# Side-chain changes in a minibinder against a response regulator receiver protein

The starting design was a largely helical, 69-residue minibinder, modelled with its first three helices against a response regulator receiver protein from Geovibrionaceae. All structures and binding effects described here were computed, and none was measured.

Target sequence: MAYRILLAEDNEMEQSALKDIFTSEGYQVDSVSNGLFALDKVKDNEYHLIVTDLVMPVSDGIQFLYSLSSLDREIPVIVLTGYDNIENMLSAYQMGAIDVLYKPYDVDKLLDLCRKILENRI

Starting binder sequence: EEITLLEGYKAAYRIGLEQGFSPREAFRLLDFFGERNGYSREESYQGRLVPSDEFFALFLRSIRAFRAQ

Predicted structure:
Amino acid sequence: MAYRILLAEDNEMEQSALKDIFTSEGYQVDSVSNGLFALDKVKDNEYHLIVTDLVMPVSDGIQFLYSLSSLDREIPVIVLTGYDNIENMLSAYQMGAIDVLYKPYDVDKLLDLCRKILENRI
Amino acid sequence: EEITLLEGYKAAYRIGLEQGFSPREAFRLLDFFGERNGYSREESYQGRLVPSDEFFALFLRSIRAFRAQ
Repeated sequence: MAYRILLAEDNEMEQSALKDIFTSEGYQVDSVSNGLFALDKVKDNEYHLIVTDLVMPVSDGIQFLYSLSSLDREIPVIVLTGYDNIENMLSAYQMGAIDVLYKPYDVDKLLDLCRKILENRI
Repeated sequence: EEITLLEGYKAAYRIGLEQGFSPREAFRLLDFFGERNGYSREESYQGRLVPSDEFFALFLRSIRAFRAQ
């Protein structure tokens, strides 16, 4: 049975590339471009991991994390964030993000983290 | 002619796949290219414009350098 990842990223190149990469690693991937669509997906689907950007148009990732915490679901969340967003990083951890990676993140490190979380649980 | 950095990176990713790189390698190639030439994936959010011919010439050169390592 394949693990399911929800990817929330508004940068079209990064979204497409990460979706291809996760799929090639054997994951089932849904992708969305904002926090509102991400929340809708979580309400209707079961995900084993969420990878989300904090800065997205329409509804940012902090609002998404806040809304997610109110759903009382313990889905691991990795946050991708831009350099010098220390306040957002601290907020992400306070809202239950399991890890935070700075952009431009190392894709190999992201994949290792995903494997560790999904296969061995941190 | 100028293009947005986002469109440049989208096209460069596709070129990497056409060159036989896996999605993982094609994505790493973009970072390799950007670091060597003063571009970053994060700047693509910001609507930066780049000269199309120069961008792709530098990218194609970076493919050769990437393969050589």

The binder's second helix laid Phe27 across a mostly hydrophobic target patch formed by Met13, Ala17, Ile21 and Val107. Acidic residues bordered that patch, and the binder's Lys10, Arg24, Arg28 and Arg41 met them in salt bridges. From the third helix, Ser44 and Tyr45 reached the polar region around the target's Asn11. Each candidate was built from, and compared with, the best design so far, called the incumbent.

## L6I

Leu6, in the binder's first helix, only grazed the target's Asn11, Glu12 and Met13. With isoleucine there, the candidate ranked worse. It could not be placed reliably on the target. Such light contacts explain little, though β-branched isoleucine may have suited the helix less well.

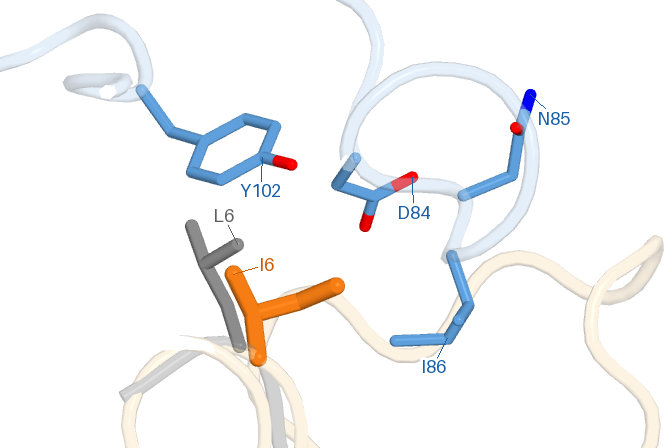
L6I with the old binder laid onto the new pose, showing the old side chain in gray, the new one in orange and target Asp84, Asn85, Ile86 and Tyr102 in blue. Each close-up shows one of several predicted models, with close polar atoms joined by dashes; only those that persist from model to model count as bonds in the text.

## R24S + F27M + R41I

The binder's Arg24 had paired with target Glu25 and Asp108, its Phe27 had covered the hydrophobic patch, and its Arg41 had paired with target Glu14. Predicted affinity was lower with all three replaced, and the binding mode became uncertain. Lost charge pairing was a plausible cause, but the changes could not be separated.

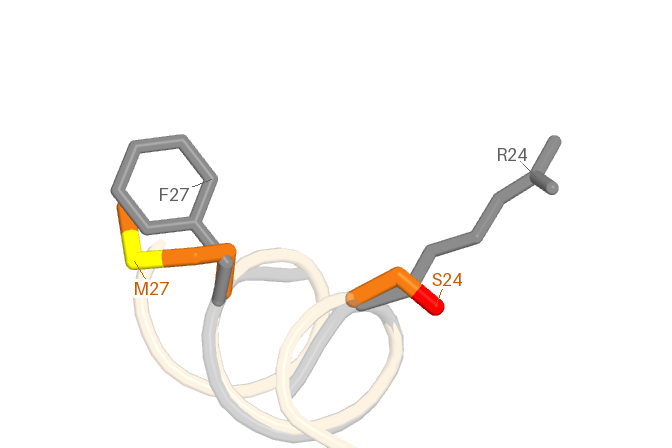
F27M and R24S, with the old binder overlaid on the new pose.

## R24D

Besides forming its salt bridges, binder Arg24 leaned against the target's Leu111. Aspartate in its place was predicted to be harmful. No dependable arrangement emerged, probably because a short, negative side chain would be repelled by target Glu25 and Asp108.

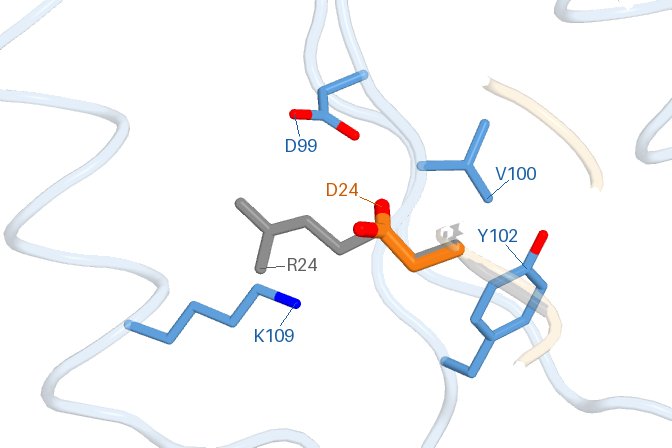
R24D in an overlay on the new pose, with target Asp99, Val100, Tyr102 and Lys109.

## F27R

Arginine replaced the binder ring that lay against target Met13, Glu14, Ala17, Ile21 and Val107. The modelled interaction got weaker, and its geometry was unresolved. Burying a charge on this largely nonpolar surface was likely costly.

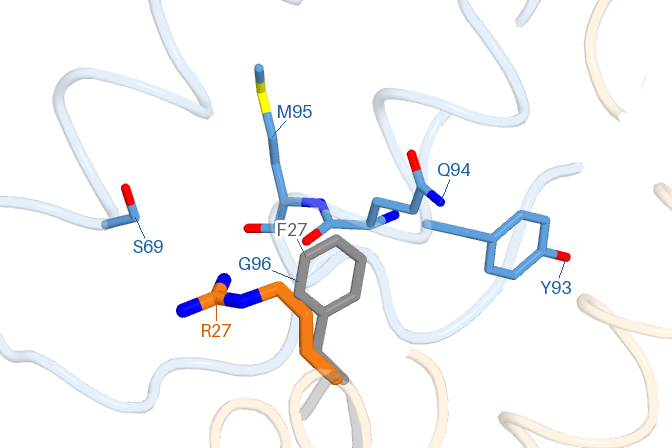
F27R in an overlay on the new pose, with target Ser69, Tyr93, Gln94 and Met95.

## K10G + R24Q + R41K

These binder residues all faced target carboxylates: Lys10 met Glu12, Arg24 met Glu25 and Asp108, and Arg41 met Glu14. The candidate ranked worse and had no trustworthy placement. Reduced positive charge and a flexible glycine within a helix could each have contributed.

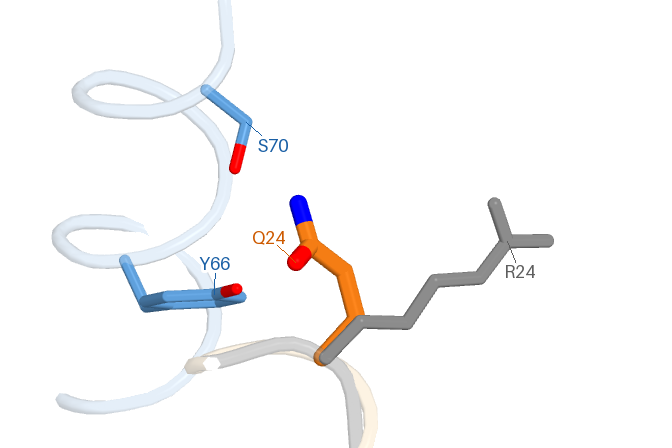
R24Q in an overlay on the new pose, with target Tyr66 and Ser70.

## L30I

Leu30, on the binder's second helix, rested against target Met13. Isoleucine was predicted to be harmless but offered no advantage, so the incumbent stayed. Ile30 only brushed Met13, while binder Arg41 gained contact with target Pro104. The position appeared to tolerate slightly looser packing.

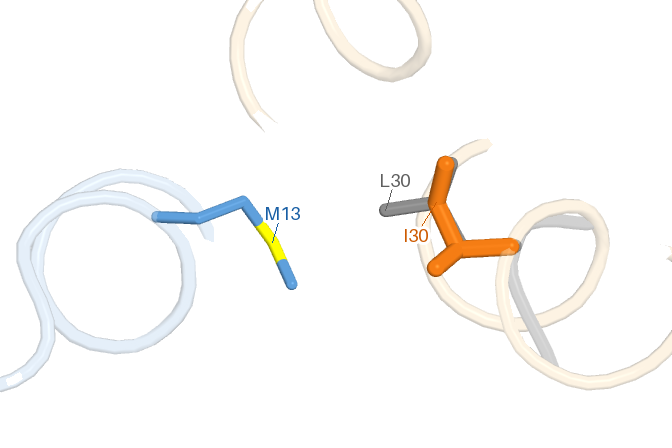
L30I beside target Met13.

## L6F

Phenylalanine put a larger side chain at binder Leu6, on the fringe of target residues Asn11 to Met13. Predicted affinity was lower, and the docking was uncertain. Both replacements had now fared worse than leucine, a preference its sparse contacts did not explain.

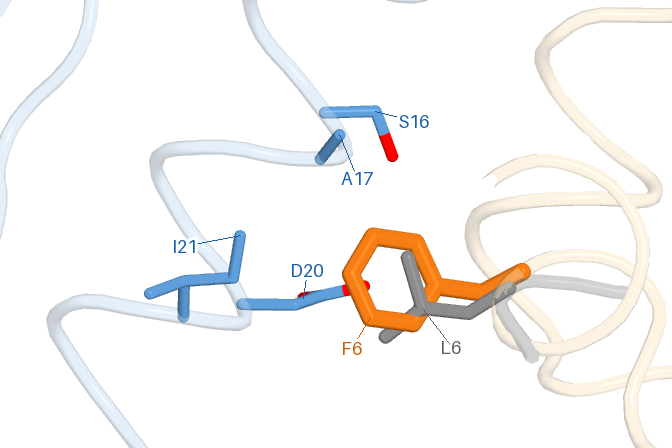
L6F in an overlay on the new pose, with target Ser16, Ala17, Asp20 and Ile21.

## L6F + F27L + E42P

This candidate altered the binder's peripheral Leu6, its central Phe27 and its Glu42, which lightly touched target Gly82 and Lys103. The combination was predicted to be harmful, leaving no reliable contacts to read. L6F had already ranked worse alone; losing the central ring and putting proline into the third helix may have added to the cost.

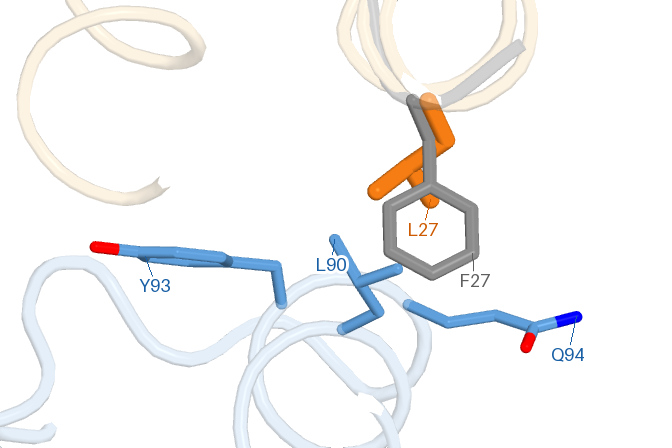
F27L in an overlay on the new pose, with target Leu90, Tyr93 and Gln94.

## K10E + R41E + Y45R

Binder Lys10 and Arg41 had formed salt bridges to target Glu12 and Glu14, while binder Tyr45 hydrogen-bonded to target Glu9, Asp10 and Lys103. The modelled interaction weakened, with no well-defined complex. The charge reversals would set acid against acid, a likely penalty, although the part played by Y45R was unknown.

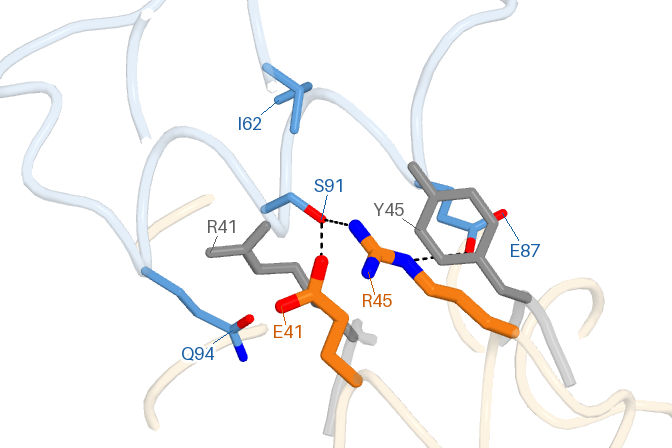
Y45R and R41E in an overlay on the new pose, with target Ile62, Glu87, Ser91 and Gln94.

## S40D

Ser40 sat in the loop leading into the binder's third helix and made no consistent target contact. With aspartate, predicted affinity was higher, and this candidate became the incumbent.

Asp40 itself only skimmed target Pro104, but binder Glu42 now lay against target Lys103, and binder Tyr45 against target Glu9. Aspartate often stabilizes the amino end of a helix, so it may have acted indirectly by steadying this segment.

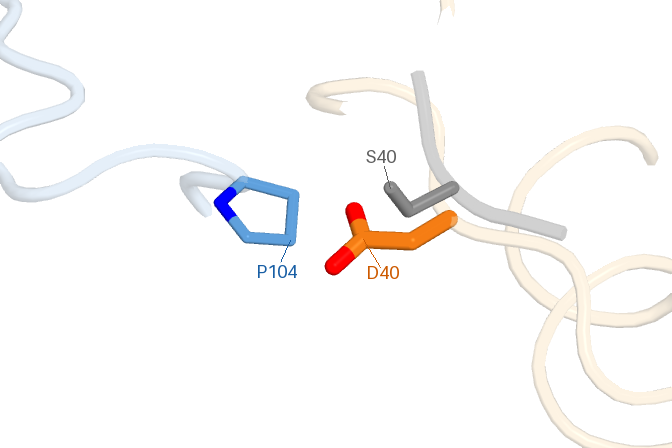
S40D beside target Pro104.

## L49E

With Asp40 carried forward, glutamate replaced Leu49, a binder strand residue with no lasting target contact. The candidate ranked worse and could not be positioned with confidence. The interface offered no explanation; perhaps the leucine supported the binder's own fold.

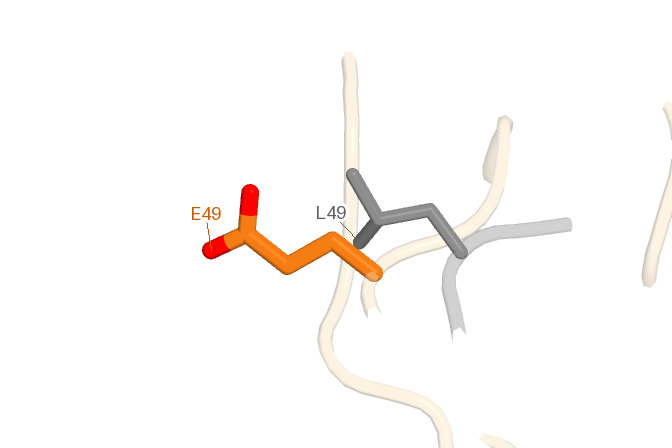
L49E, with no target residue near enough to draw.

## G8A + F27Y + D31N

In the incumbent, Gly8 made no regular target contact, Phe27 covered the hydrophobic patch and also touched target Tyr105, and Asp31 grazed that same tyrosine. Predicted affinity was far lower after these changes. The pose was too uncertain to interpret, and no single change could be blamed. Alanine might have crowded the fold, or the lost aspartate might have mattered within the binder.

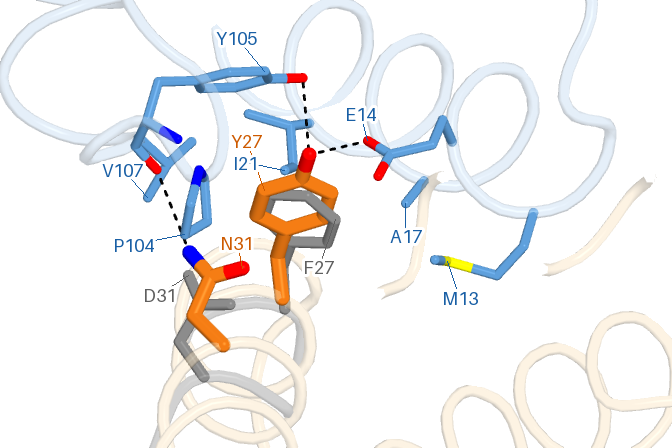
F27Y and D31N with target Met13, Glu14, Ala17, Ile21, Pro104, Tyr105 and Val107.

## D40S + Y45D + L60R

Binder Asp40 lay at the edge of target Pro104, binder Tyr45 hydrogen-bonded to target Glu9 and Lys103, and Leu60, in the binder's fourth helix, had no stable target partner. The modelled interaction got far weaker and lost its defined geometry. This candidate undid the helpful S40D, brought a carboxylate toward target Glu9 and Glu14, and charged a possible core position, any of which could have hurt.

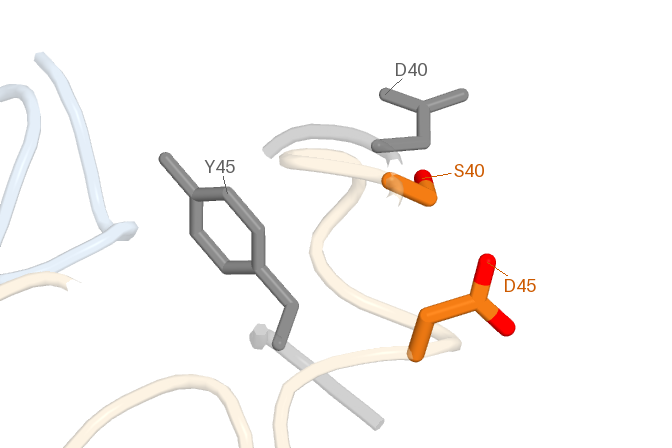
Y45D and D40S, with the old binder overlaid on the new pose.

## K10Y

Binder Lys10 paired with target Glu12 and lay along Met13. The tyrosine candidate ranked about the same and was not kept.

The pose shifted, with Tyr10 resting on target Met13, Glu14 and Ala17. Binder Pro23 reached target Ser24, binder Glu42 reached target Pro104, and binder Tyr45 hydrogen-bonded to target Glu14. Meanwhile, the binder's Tyr9 and Phe27 came away from target Met13, and Phe27 also left Glu14. The gains apparently balanced the losses, including that of the salt bridge.

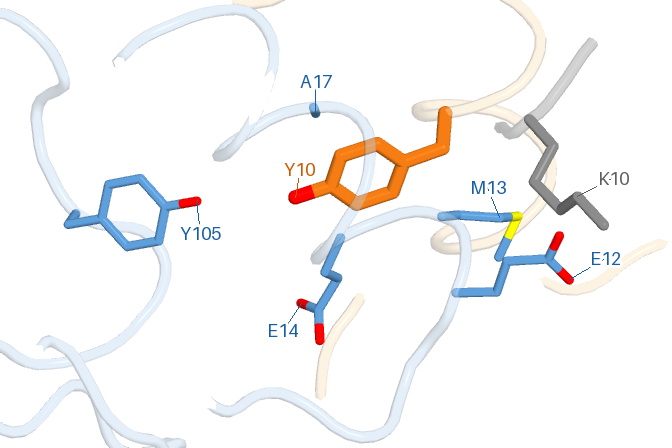
K10Y with target Glu12, Met13, Glu14, Ala17 and Tyr105.

## A65E

Ala65, in the binder's fourth helix, had no persistent contact with the target. Glutamate there was predicted to be harmful, and the placement became unreliable. The contacts did not account for this result.

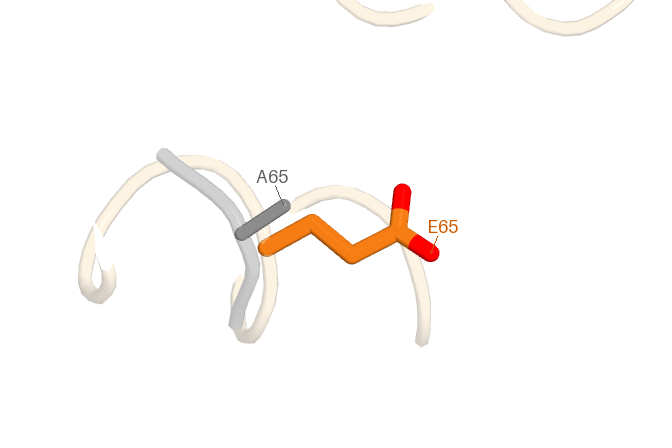
A65E, with no target residue near enough to draw.

## Q19E + F27Y + Y45N

Gln19, in the binder's first helix, did not consistently touch the target. Binder Phe27 occupied the hydrophobic patch, and binder Tyr45 lay among target Glu9, Asn11, Glu14 and Lys103. This candidate ranked far better and became the incumbent.

Tyr27 kept the ring against target Ala17, Ile21 and Val107 while adding hydrogen bonds to Glu14 and Tyr105. The smaller Asn45 hydrogen-bonded to target Asn11, and binder Glu42 gained a salt bridge to target Lys103, perhaps freed by the departure of Tyr45. Glu19 found no regular target partner. These new polar interactions could explain the gain, but credit belongs to the set, especially as F27Y had also appeared in a candidate that ranked far worse.

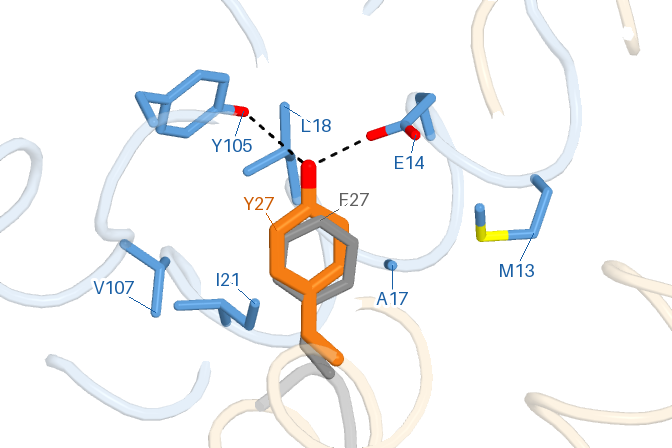
F27Y with target Met13, Glu14, Ala17, Leu18, Ile21, Tyr105 and Val107.

## Q19E + F27Y + S40D + Y45N together

The best design overall carried these four changes. It ranked far better than the start, and its interface was predicted with confidence.

Final binder sequence: EEITLLEGYKAAYRIGLEEGFSPREAYRLLDFFGERNGYDREESNQGRLVPSDEFFALFLRSIRAFRAQ

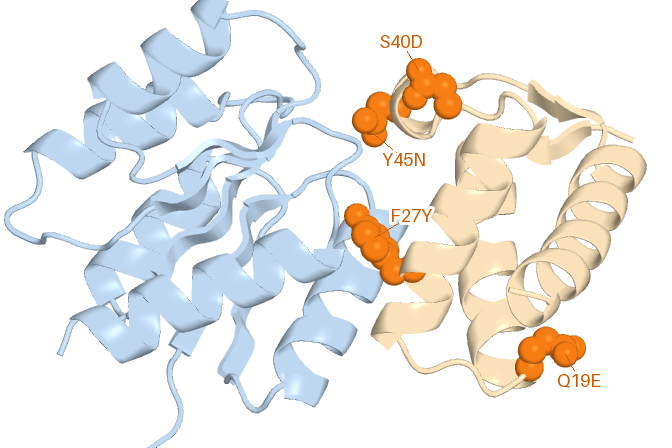
The final complex, with the target in pale blue, the binder in pale orange and the side chains that differ from the start as orange spheres.

## What this target wants from a binder

The predictions favored an aromatic ring at binder position 27, lying over target Ala17, Ile21 and Val107. In the best design it was a tyrosine that also reached polar groups at the rim. Beside it, the binder's Tyr9, Tyr13 and Leu30 gathered around target Met13, and its Pro23 met target Asp20 and Ile21.

Around this core, the models favored complementary charge, with arginines at binder positions 24 and 41 facing target Asp108 and Glu14, and glutamate at 42 facing target Lys103. Position 10 accepted either lysine for a salt bridge or tyrosine for packing. The preferred third helix had aspartate just ahead of it at 40, and small, neutral hydrogen-bonding residues at 44 and 45 for target Asn11.

The predictions argued against aspartate at binder position 24 and arginine at 27. Acids at 10, 41 and 45 also looked unfavorable, though they were tested only in combinations. Finally, little target contact did not make a position free to change: single replacements of binder Leu6, Leu49 and Ala65 all lowered predicted affinity.